Antibody Fv design against an Actinoplanes YCII-related domain-containing protein

Target sequence, possibly one domain of the protein: MYLMISTYRAPLEQVDEARTAHLAFVDELQRAGVLVSAGRQDPPVGGILLLDVESEARAHELLADDPYVRQGLADYAATGWLPTRGVLADWKSPTA

Starting Fv: VH: QVQLVQSGAEVKKPGSSVKVSCKASGYKIANFLTHWVRQAPGQGLEWIGWILSFKRRTEYNEKFKGKATITADESTNTAYMELSSLRSEDTAVYYCARLPGVGGTSYWGQGTLVTVSS VL: DIQMTQSPSTLSASVGDRVTITCRSSQSLLYSNGDYYLEWYQQKPGKAPKLLIYKASNLGSGVPARFSGSGSGTEFTLTISSLQPDDFATYYCFQFLNNRATFGQGTKVEVK

Modelled complex:
């Protein structure tokens, strides 16, 4: 799994102008069964997406389609993760 | 930006097969679901199936299992749908699509007319 | 598989009319995240379909505000508040709750 942490590159007001489009993209990932979890950082300096993908390269390729990335509003940093405890240790794609 | 371009119209005889291509631009087709949908003349939309290529996952409408085969080639950024044992009722326009995609919109190919006649 | 039934099959209307189209599913379209995975598409002859509404009530990008979606569970409605000449078309509901998707049979909106 890859933890993708974004940093906003514009004021929050400008980022929020693309938020509806961004959330539609996040929903597409969820419906494909690739998104494990998503949320906004607190404080709202970026977002966090946990993706079920095989590599950092794949994670960045998927997120290249994020409206935040396409519009230069956010950049993602990747951290690979192997969950061994908690509710995510048994996570399976809900769409198979 | 995002565009899906399908192969041209086909005229086929009963019992033959056809392979329709769907080339994506503006994104990596392997990374997102590609749906296939058909529409017979004067009829409604019928969902055929989808592929998620990088996960090697496909799903089919039960009606089209054994009839349709959906594949993709990441190196050419192209999805394919093959129909076998063609019959006259397979005459339809076939669409590929990303549903719904980036920005709360859908991306559709232009459609491919497959005509099955003797 | 989830069956989708639209009503009416054909609807005659005039410009300016309020138009309502209903879609029913054989089981709830509620997903674990609290959203309903029901979409509405518009199609004109010889053209690919166009997304109007996603997740039951969200307006698609570039779609006029006269279009709206509502509903929950197994019953969903597409409303056109004041029909325009560009709105004479066929409308389809579409579910993609699980691994398999289904279109409704379509509703043709035609000139009275």
């Amino acid at each position: 799994m890859y933890l993708m942490i974004s940093t906003y590159r514009a004021p929050l007001e400008q980022v929020d102008e693309a938020r509806t489009a961004h959330l539609a993209f996040v929903d597409e990932l969820q419906r494909a069964g690739v998104l494990v979890s998503a949320g906004r950082q607190d404080p709202p300096v970026g977002g966090i997406l946990l993706l079920d993908v095989e590599s950092e390269a794949r994670a960045h390729e998927l997120l290249a389609d994020d409206p935040y990335v396409r519009q230069g509003l956010a950049d993602y940093a990747a951290t690979g993760w192997l969950p061994t405890r908690g509710v995510l240790a048994d996570w399976k794609s809900p769409t198979a | 930006q995002v565009q899906l371009v399908q192969s041209g119209a086909e005229v086929k005889k009963p019992g033959s097969s056809v392979k329709v291509s769907c080339k994506a631009s503006g994104y990596k087709i392997a990374n997102f679901l590609t749906h296939w949908v058909r529409q017979a003349p004067g009829q409604g939309l019928e969902w055929i199936g989808w592929i998620l290529s990088f996960k090697r996952r496909t799903e089919y409408n039960e009606k089209f299992k054994g009839k349709a085969t959906i594949t993709a080639d990441e190196s050419t950024n192209t999805a394919y749908m093959e129909l076998s044992s063609l019959r006259s009722e397979d005459t339809a326009v076939y669409y590929c699509a990303r549903l719904p995609g980036v920005g709360g919109t859908s991306y559709w190919g232009q459609g491919t007319l497959v005509t099955v006649s003797s | 598989d989830i069956q989708m039934t639209q009503s009416p099959s054909t609807l005659s209307a005039s410009v300016g009319d309020r138009v309502t189209i209903t879609c029913r599913s054989s089981q709830s379209l509620l997903y674990s995240n609290g959203d309903y995975y029901l979409e509405w598409y518009q199609q004109k002859p010889g053209k690919a379909p166009k997304l109007l509404i996603y997740k039951a009530s969200n307006l698609g990008s570039g779609v006029p505000a006269r279009f709206s979606g509502s509903g929950s569970g197994t019953e969903f409605t597409l409303t056109i508040s004041s029909l325009q000449p560009d709105d004479f078309a066929t409308y389809y509901c579409f579910q993609f709750l699980n691994n398999r998707a289904t279109f409704g049979q379509g509703t043709k909106v035609e000139v009275k």

The site was largely helical, spanning Thr20 to Ala32 and Arg58 to Arg70, with loops around Val34, Asp52 and the C-terminus. Antibody residues carry HC (heavy chain) or LC (light chain) and are numbered sequentially along each chain; unprefixed residues belong to the target. All structures and effects on binding were computed, and none was measured.

The first trial, HC F32V in CDR-H1, gave a large predicted loss against the starting design. HC Phe32 had rested against Phe25, Glu28, Leu29, Leu62 and Asp65, whereas valine reached only Glu28. The short side chain probably left this partly hydrophobic patch uncovered.

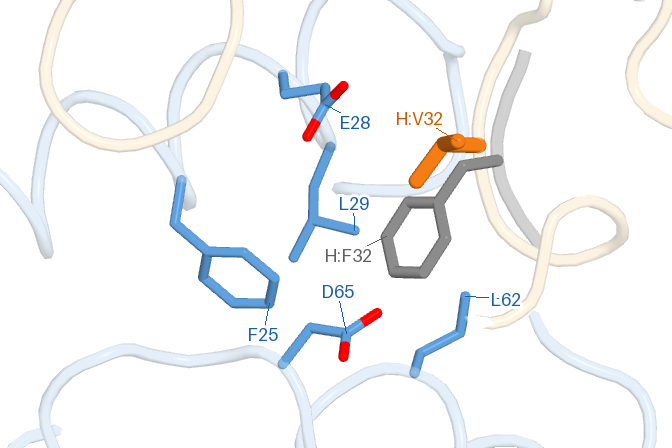
HC F32V, with the old side chain in gray, the new one in orange, and target Phe25, Glu28, Leu29, Leu62 and Asp65 in blue. Throughout, dashed lines are the polar contacts of just the one model drawn; some don't hold up in repeat predictions, and the text doesn't count them.

With HC L52Y in CDR-H2, the modelled interface deteriorated sharply. Tyrosine lay against Ala32 and Val34, which leucine had only grazed, while the polar contacts of CDR-H1 were rearranged. The contacts alone did not explain the loss, though a hydroxyl may have been a poor match for these nonpolar neighbors.

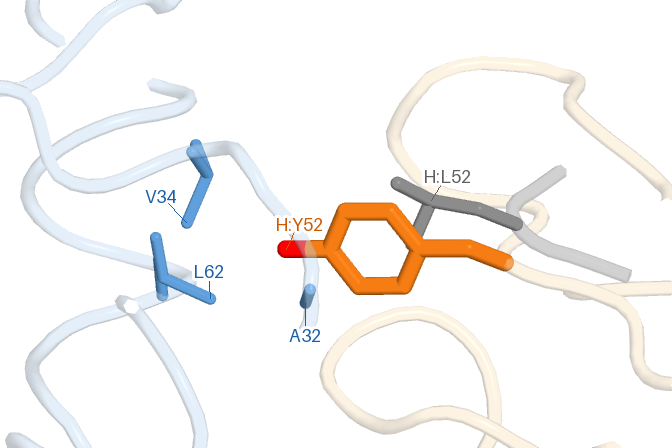
HC L52Y with target Ala32, Val34 and Leu62.

HC P100F in CDR-H3 produced a predicted gain and became the current lead. Proline had hardly reached Glu28, but phenylalanine lay along Asp27, Glu28 and Arg31. Charged side chains have aliphatic stems that a ring can cover, which probably outweighed the lost salt bridge between LC Lys55 and Asp27.

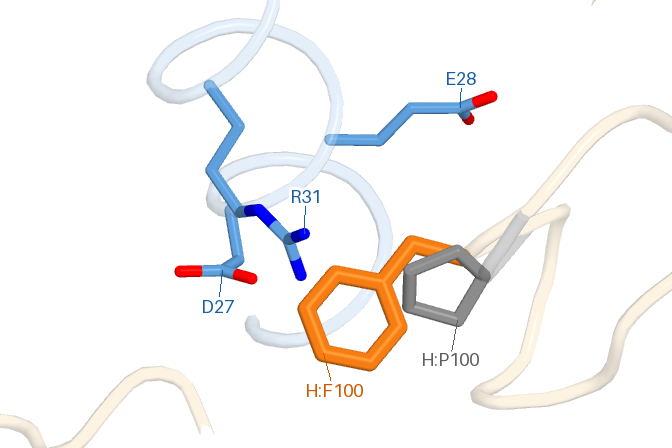
HC P100F with target Asp27, Glu28 and Arg31.

The trial combining HC W50Q/F54Y with LC Y37S was predicted to be severely damaging. In CDR-H2, HC position 50 had no steady contact either way, and HC Tyr54 exchanged contact with Val34 for Leu62. In CDR-L1, serine gave up the hydrogen bonds of LC Tyr37 to Asp27 and Gln30 and scarcely reached Arg31. No single substitution could be blamed.

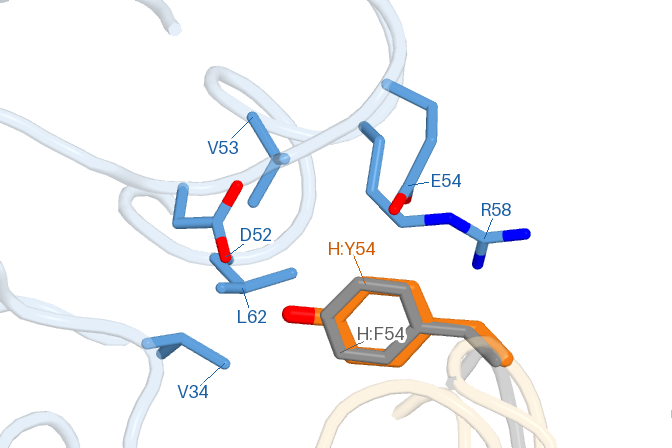
HC F54Y with target Val34, Val53, Arg58 and Leu62.

A predicted loss followed HC K28R/G103R with LC Y54F. HC Arg28 in CDR-H1 moved closer to Glu61, while framework LC Phe54 drew back from Ala24. HC Arg103 in CDR-H3 reached Ala21 but placed a positive charge near Arg70, and the salt bridge from LC Glu39 to Arg31 disappeared. Repulsion may have contributed, although it was not isolated.

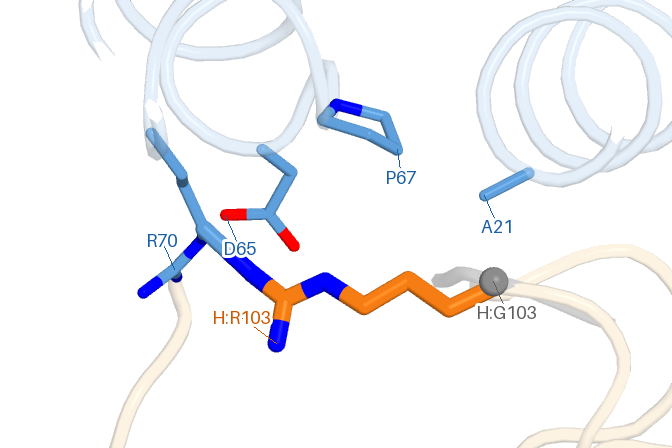
HC G103R with target Ala21, Asp65, Pro67 and Arg70.

The modelled interface improved with HC G104L in CDR-H3, which was carried into the current lead. Glycine had only brushed Ala24, whereas leucine settled against Thr20 and Ala21, small residues that plausibly left room for a medium-sized aliphatic group. Elsewhere, HC Lys55 gained a salt bridge to Glu54, and hydrogen bonds to Arg70 and Thr95 were lost.

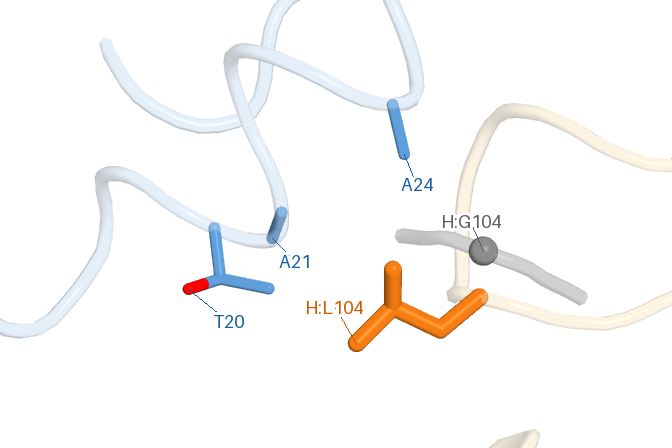
HC G104L with target Thr20, Ala21 and Ala24.

LC Y31W in CDR-L1 was predicted to be neutral and was not kept. Tryptophan leaned on Gln30 as tyrosine had, so the larger ring found no new partner.

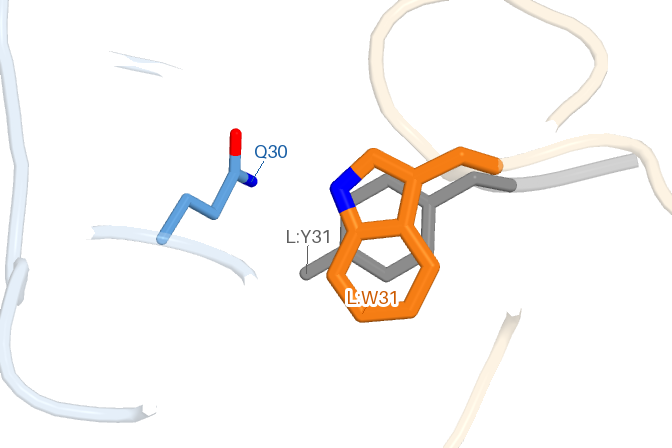
LC Y31W with target Gln30.

LC Y37F was predicted to be tolerated, and the current lead stayed. Phenylalanine retained contact with Arg31 but could not hydrogen-bond to Asp27 or Gln30, suggesting that those bonds contributed little net benefit.

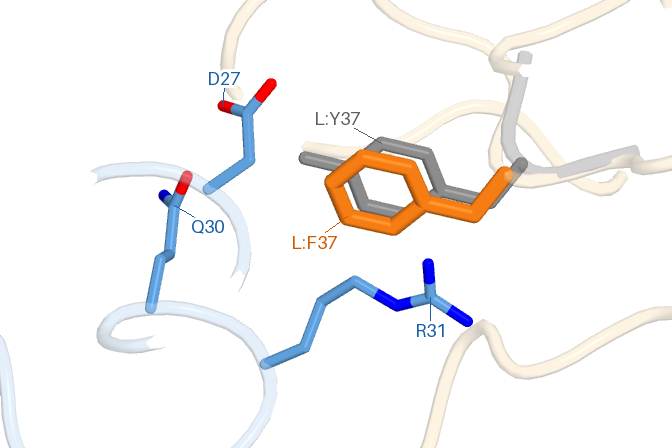
LC Y37F with target Asp27, Gln30 and Arg31.

The prediction hardly moved with LC N98Q in CDR-L3, which was set aside. Asparagine had only skimmed Arg31 and glutamine made no lasting contact, consistent with a peripheral position.

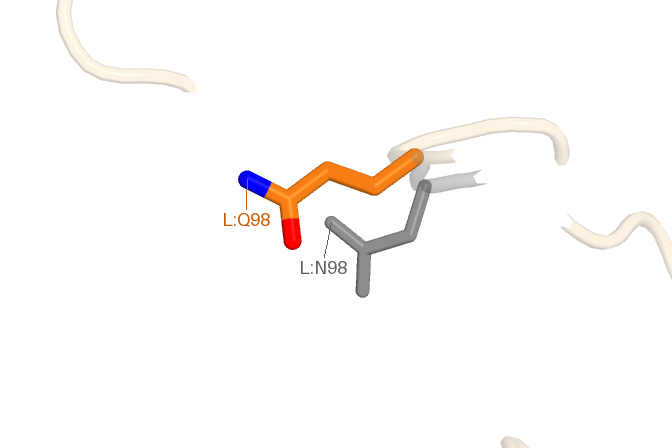
LC N98Q, with no target residue close enough to draw.

HC K55N in CDR-H2 caused a large predicted loss. Lysine had lain against Val34, hydrogen-bonded to the Asp52 backbone and formed salt bridges with Asp52 and Glu54. Asparagine kept only a faint contact with Val34, and HC Arg98 also lost its salt bridge to Asp65. This acidic loop appeared to need the reach and charge of lysine.

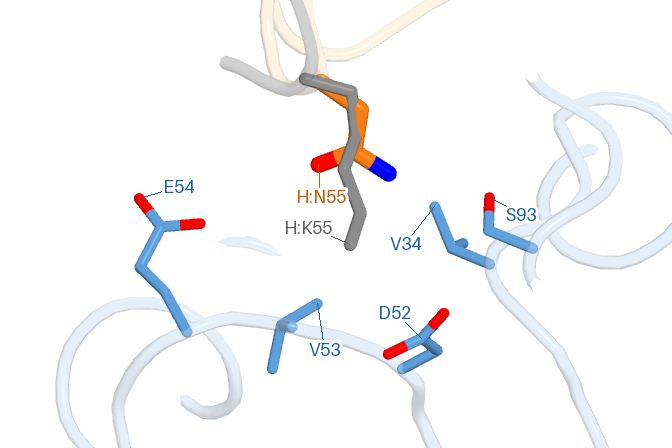
HC K55N with target Val34, Asp52, Val53 and Glu54.

The modelled interface was essentially unchanged by HC S53T, and the current lead stood. Neither residue at this CDR-H2 position engaged the target steadily, so the added methyl group had little to act on.

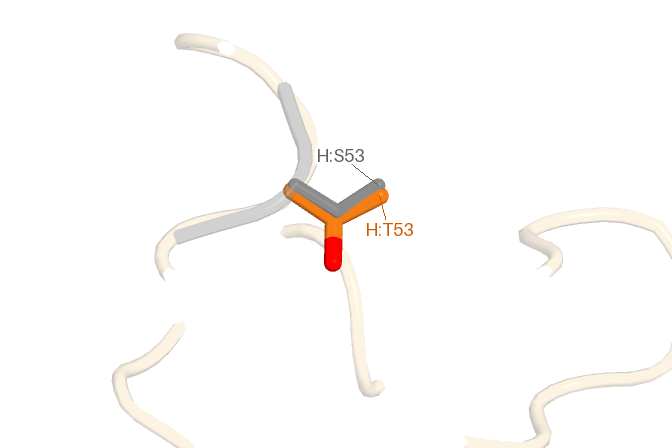
HC S53T, with no target residue close enough to draw.

LC Y31G brought neither a predicted gain nor a loss and was not adopted. Removing the ring ended its contact with Gln30, and LC Tyr37 lost its hydrogen bond to the same residue. Gln30 seemed to matter little in this design.

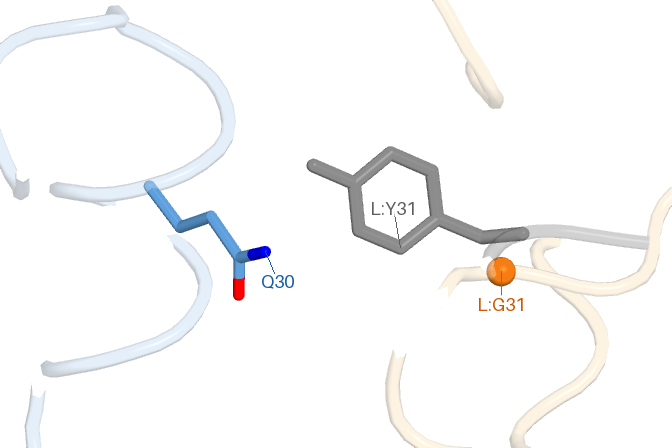
LC Y31G with target Gln30.

HC R57W with LC Y31W/Y37N was predicted to be advantageous, and all three substitutions entered the current lead. In CDR-H2, HC Arg57 had hydrogen-bonded to the Ala32 backbone and touched Pro94 and Ala96; tryptophan instead spread over Val34, Ser93, Thr95 and Ala96. LC Trp31 now covered Asp27 and Arg31 as well as Gln30, perhaps using room freed by the smaller LC Asn37, which hydrogen-bonded to Arg31. Since LC Y31W alone had been neutral, the gain presumably required at least one of its companions.

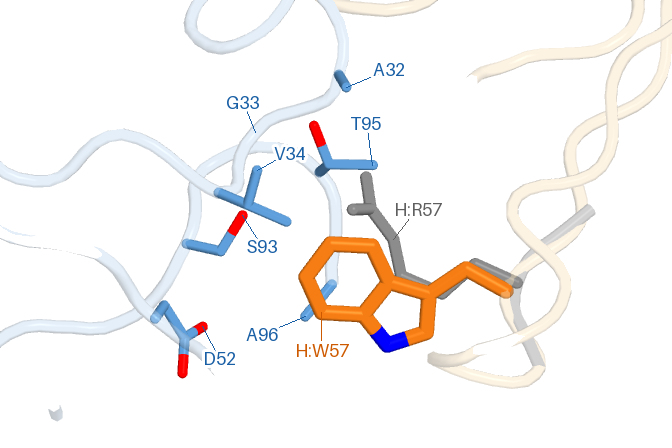
HC R57W with target Ala32, Val34, Ser93, Thr95 and Ala96.

HC F32Y/R98N with LC S32G gave a large predicted loss. The complex could not be modelled reliably, so the new contacts were unknown. The substitutions added a hydroxyl to the ring facing Phe25 and Leu29, removed the CDR-H3 arginine that paired with Glu28 and Asp65, and deleted the CDR-L1 serine that bonded to Gln30. Any of these could have contributed.

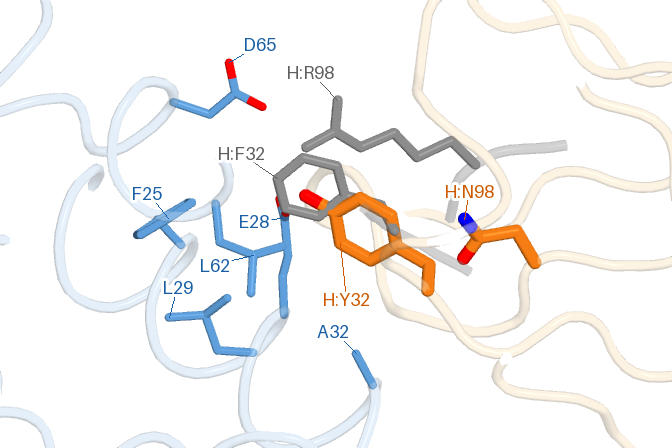
HC F32Y/R98N with target Phe25, Glu28, Leu29, Leu62 and Asp65.

HC L52F was predicted to be tolerated but did not replace the current lead. Like tyrosine earlier, phenylalanine met Ala32 and Val34, and HC Asn31 again lost its hydrogen bonds to Arg58 and Glu61. This pointed to the hydroxyl as tyrosine's liability, although the two trials started from different designs.

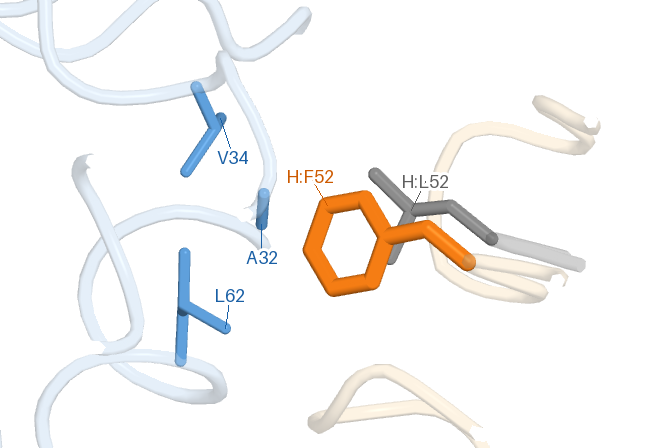
HC L52F with target Ala32, Val34 and Leu62.

The modelled interface deteriorated with HC N31I/F100Y and LC F96P. In CDR-H1, isoleucine touched Glu61 and Leu62 but could not reproduce the hydrogen bonds of asparagine to Arg58 and Glu61. HC Tyr100 added a hydrogen bond to Asp27, LC Pro96 in CDR-L3 stayed against Arg31, and HC Val102 lost its backbone bond to Glu28. The cause could not be separated.

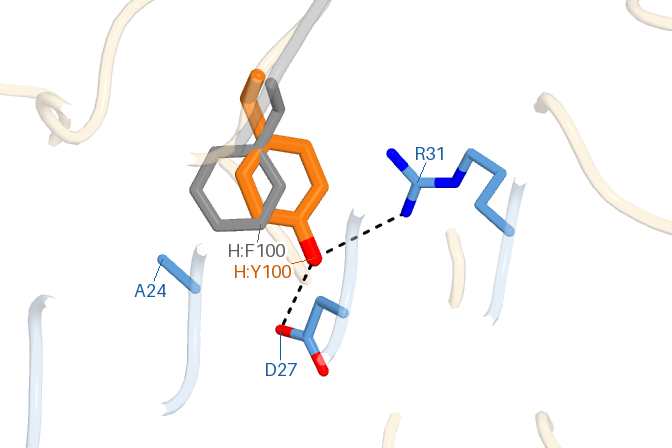
HC F100Y with target Ala24, Asp27 and Arg31.

A predicted loss came with HC L104F. The ring kept Thr20 and Ala21 and added Ala24, but the backbone hydrogen bond from HC Phe100 to Arg31 was lost. The extra bulk may have shifted CDR-H3, making leucine the better fit.

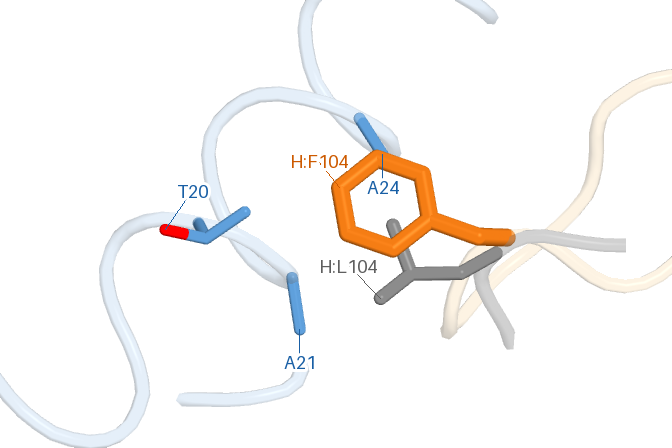
HC L104F with target Thr20, Ala21 and Ala24.

HC G101M in CDR-H3 was predicted to be damaging. Methionine, like glycine, only skirted Ala24 and Glu28, while HC Phe100 lost contact with Ala24 and the backbone bonds from this loop to Arg31 and Glu28 disappeared. Glycine probably allowed the loop to sit close to the helix.

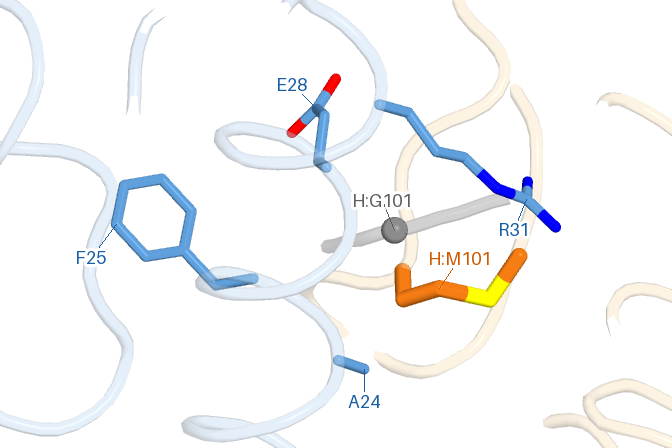
HC G101M with target Ala24, Phe25, Glu28 and Arg31.

The best design overall carried HC R57W/P100F/G104L and LC Y31W/Y37N. It showed a large predicted gain over the start, and its interface was modelled with confidence.

Final Fv: VH: QVQLVQSGAEVKKPGSSVKVSCKASGYKIANFLTHWVRQAPGQGLEWIGWILSFKRWTEYNEKFKGKATITADESTNTAYMELSSLRSEDTAVYYCARLFGVGLTSYWGQGTLVTVSS VL: DIQMTQSPSTLSASVGDRVTITCRSSQSLLWSNGDYNLEWYQQKPGKAPKLLIYKASNLGSGVPARFSGSGSGTEFTLTISSLQPDDFATYYCFQFLNNRATFGQGTKVEVK

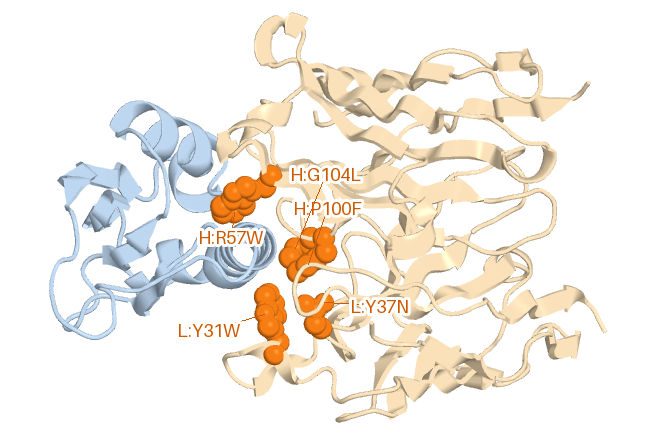
The final complex, with the target in pale blue, the Fv in pale orange and the side chains that differ from the start as orange spheres.

The predictions favored a binder that covered the helix from Thr20 to Arg31 with well-fitted nonpolar side chains: HC Phe32 over Phe25 and Leu29, HC Phe100 beside Ala24 and Arg31, and HC Leu104 against Thr20 and Ala21. They also favored a long, positive side chain at HC position 55 for Asp52 and Glu54, and glycine at HC position 101. HC Trp57 against the C-terminal loop, with LC Trp31 and LC Asn37 around Arg31, was supported only as a set. HC Arg98, paired with Glu28 and Asp65, seemed worth retaining but was never varied alone. HC position 53 and LC positions 31 and 98 tolerated the single substitutions tried.

The predictions argued against shrinking HC Phe32, replacing HC Lys55 with a short neutral residue, placing tyrosine at HC position 52, and adding bulk at HC position 101 or beyond leucine at HC position 104. Less certainly, they discouraged positive charge near Arg70.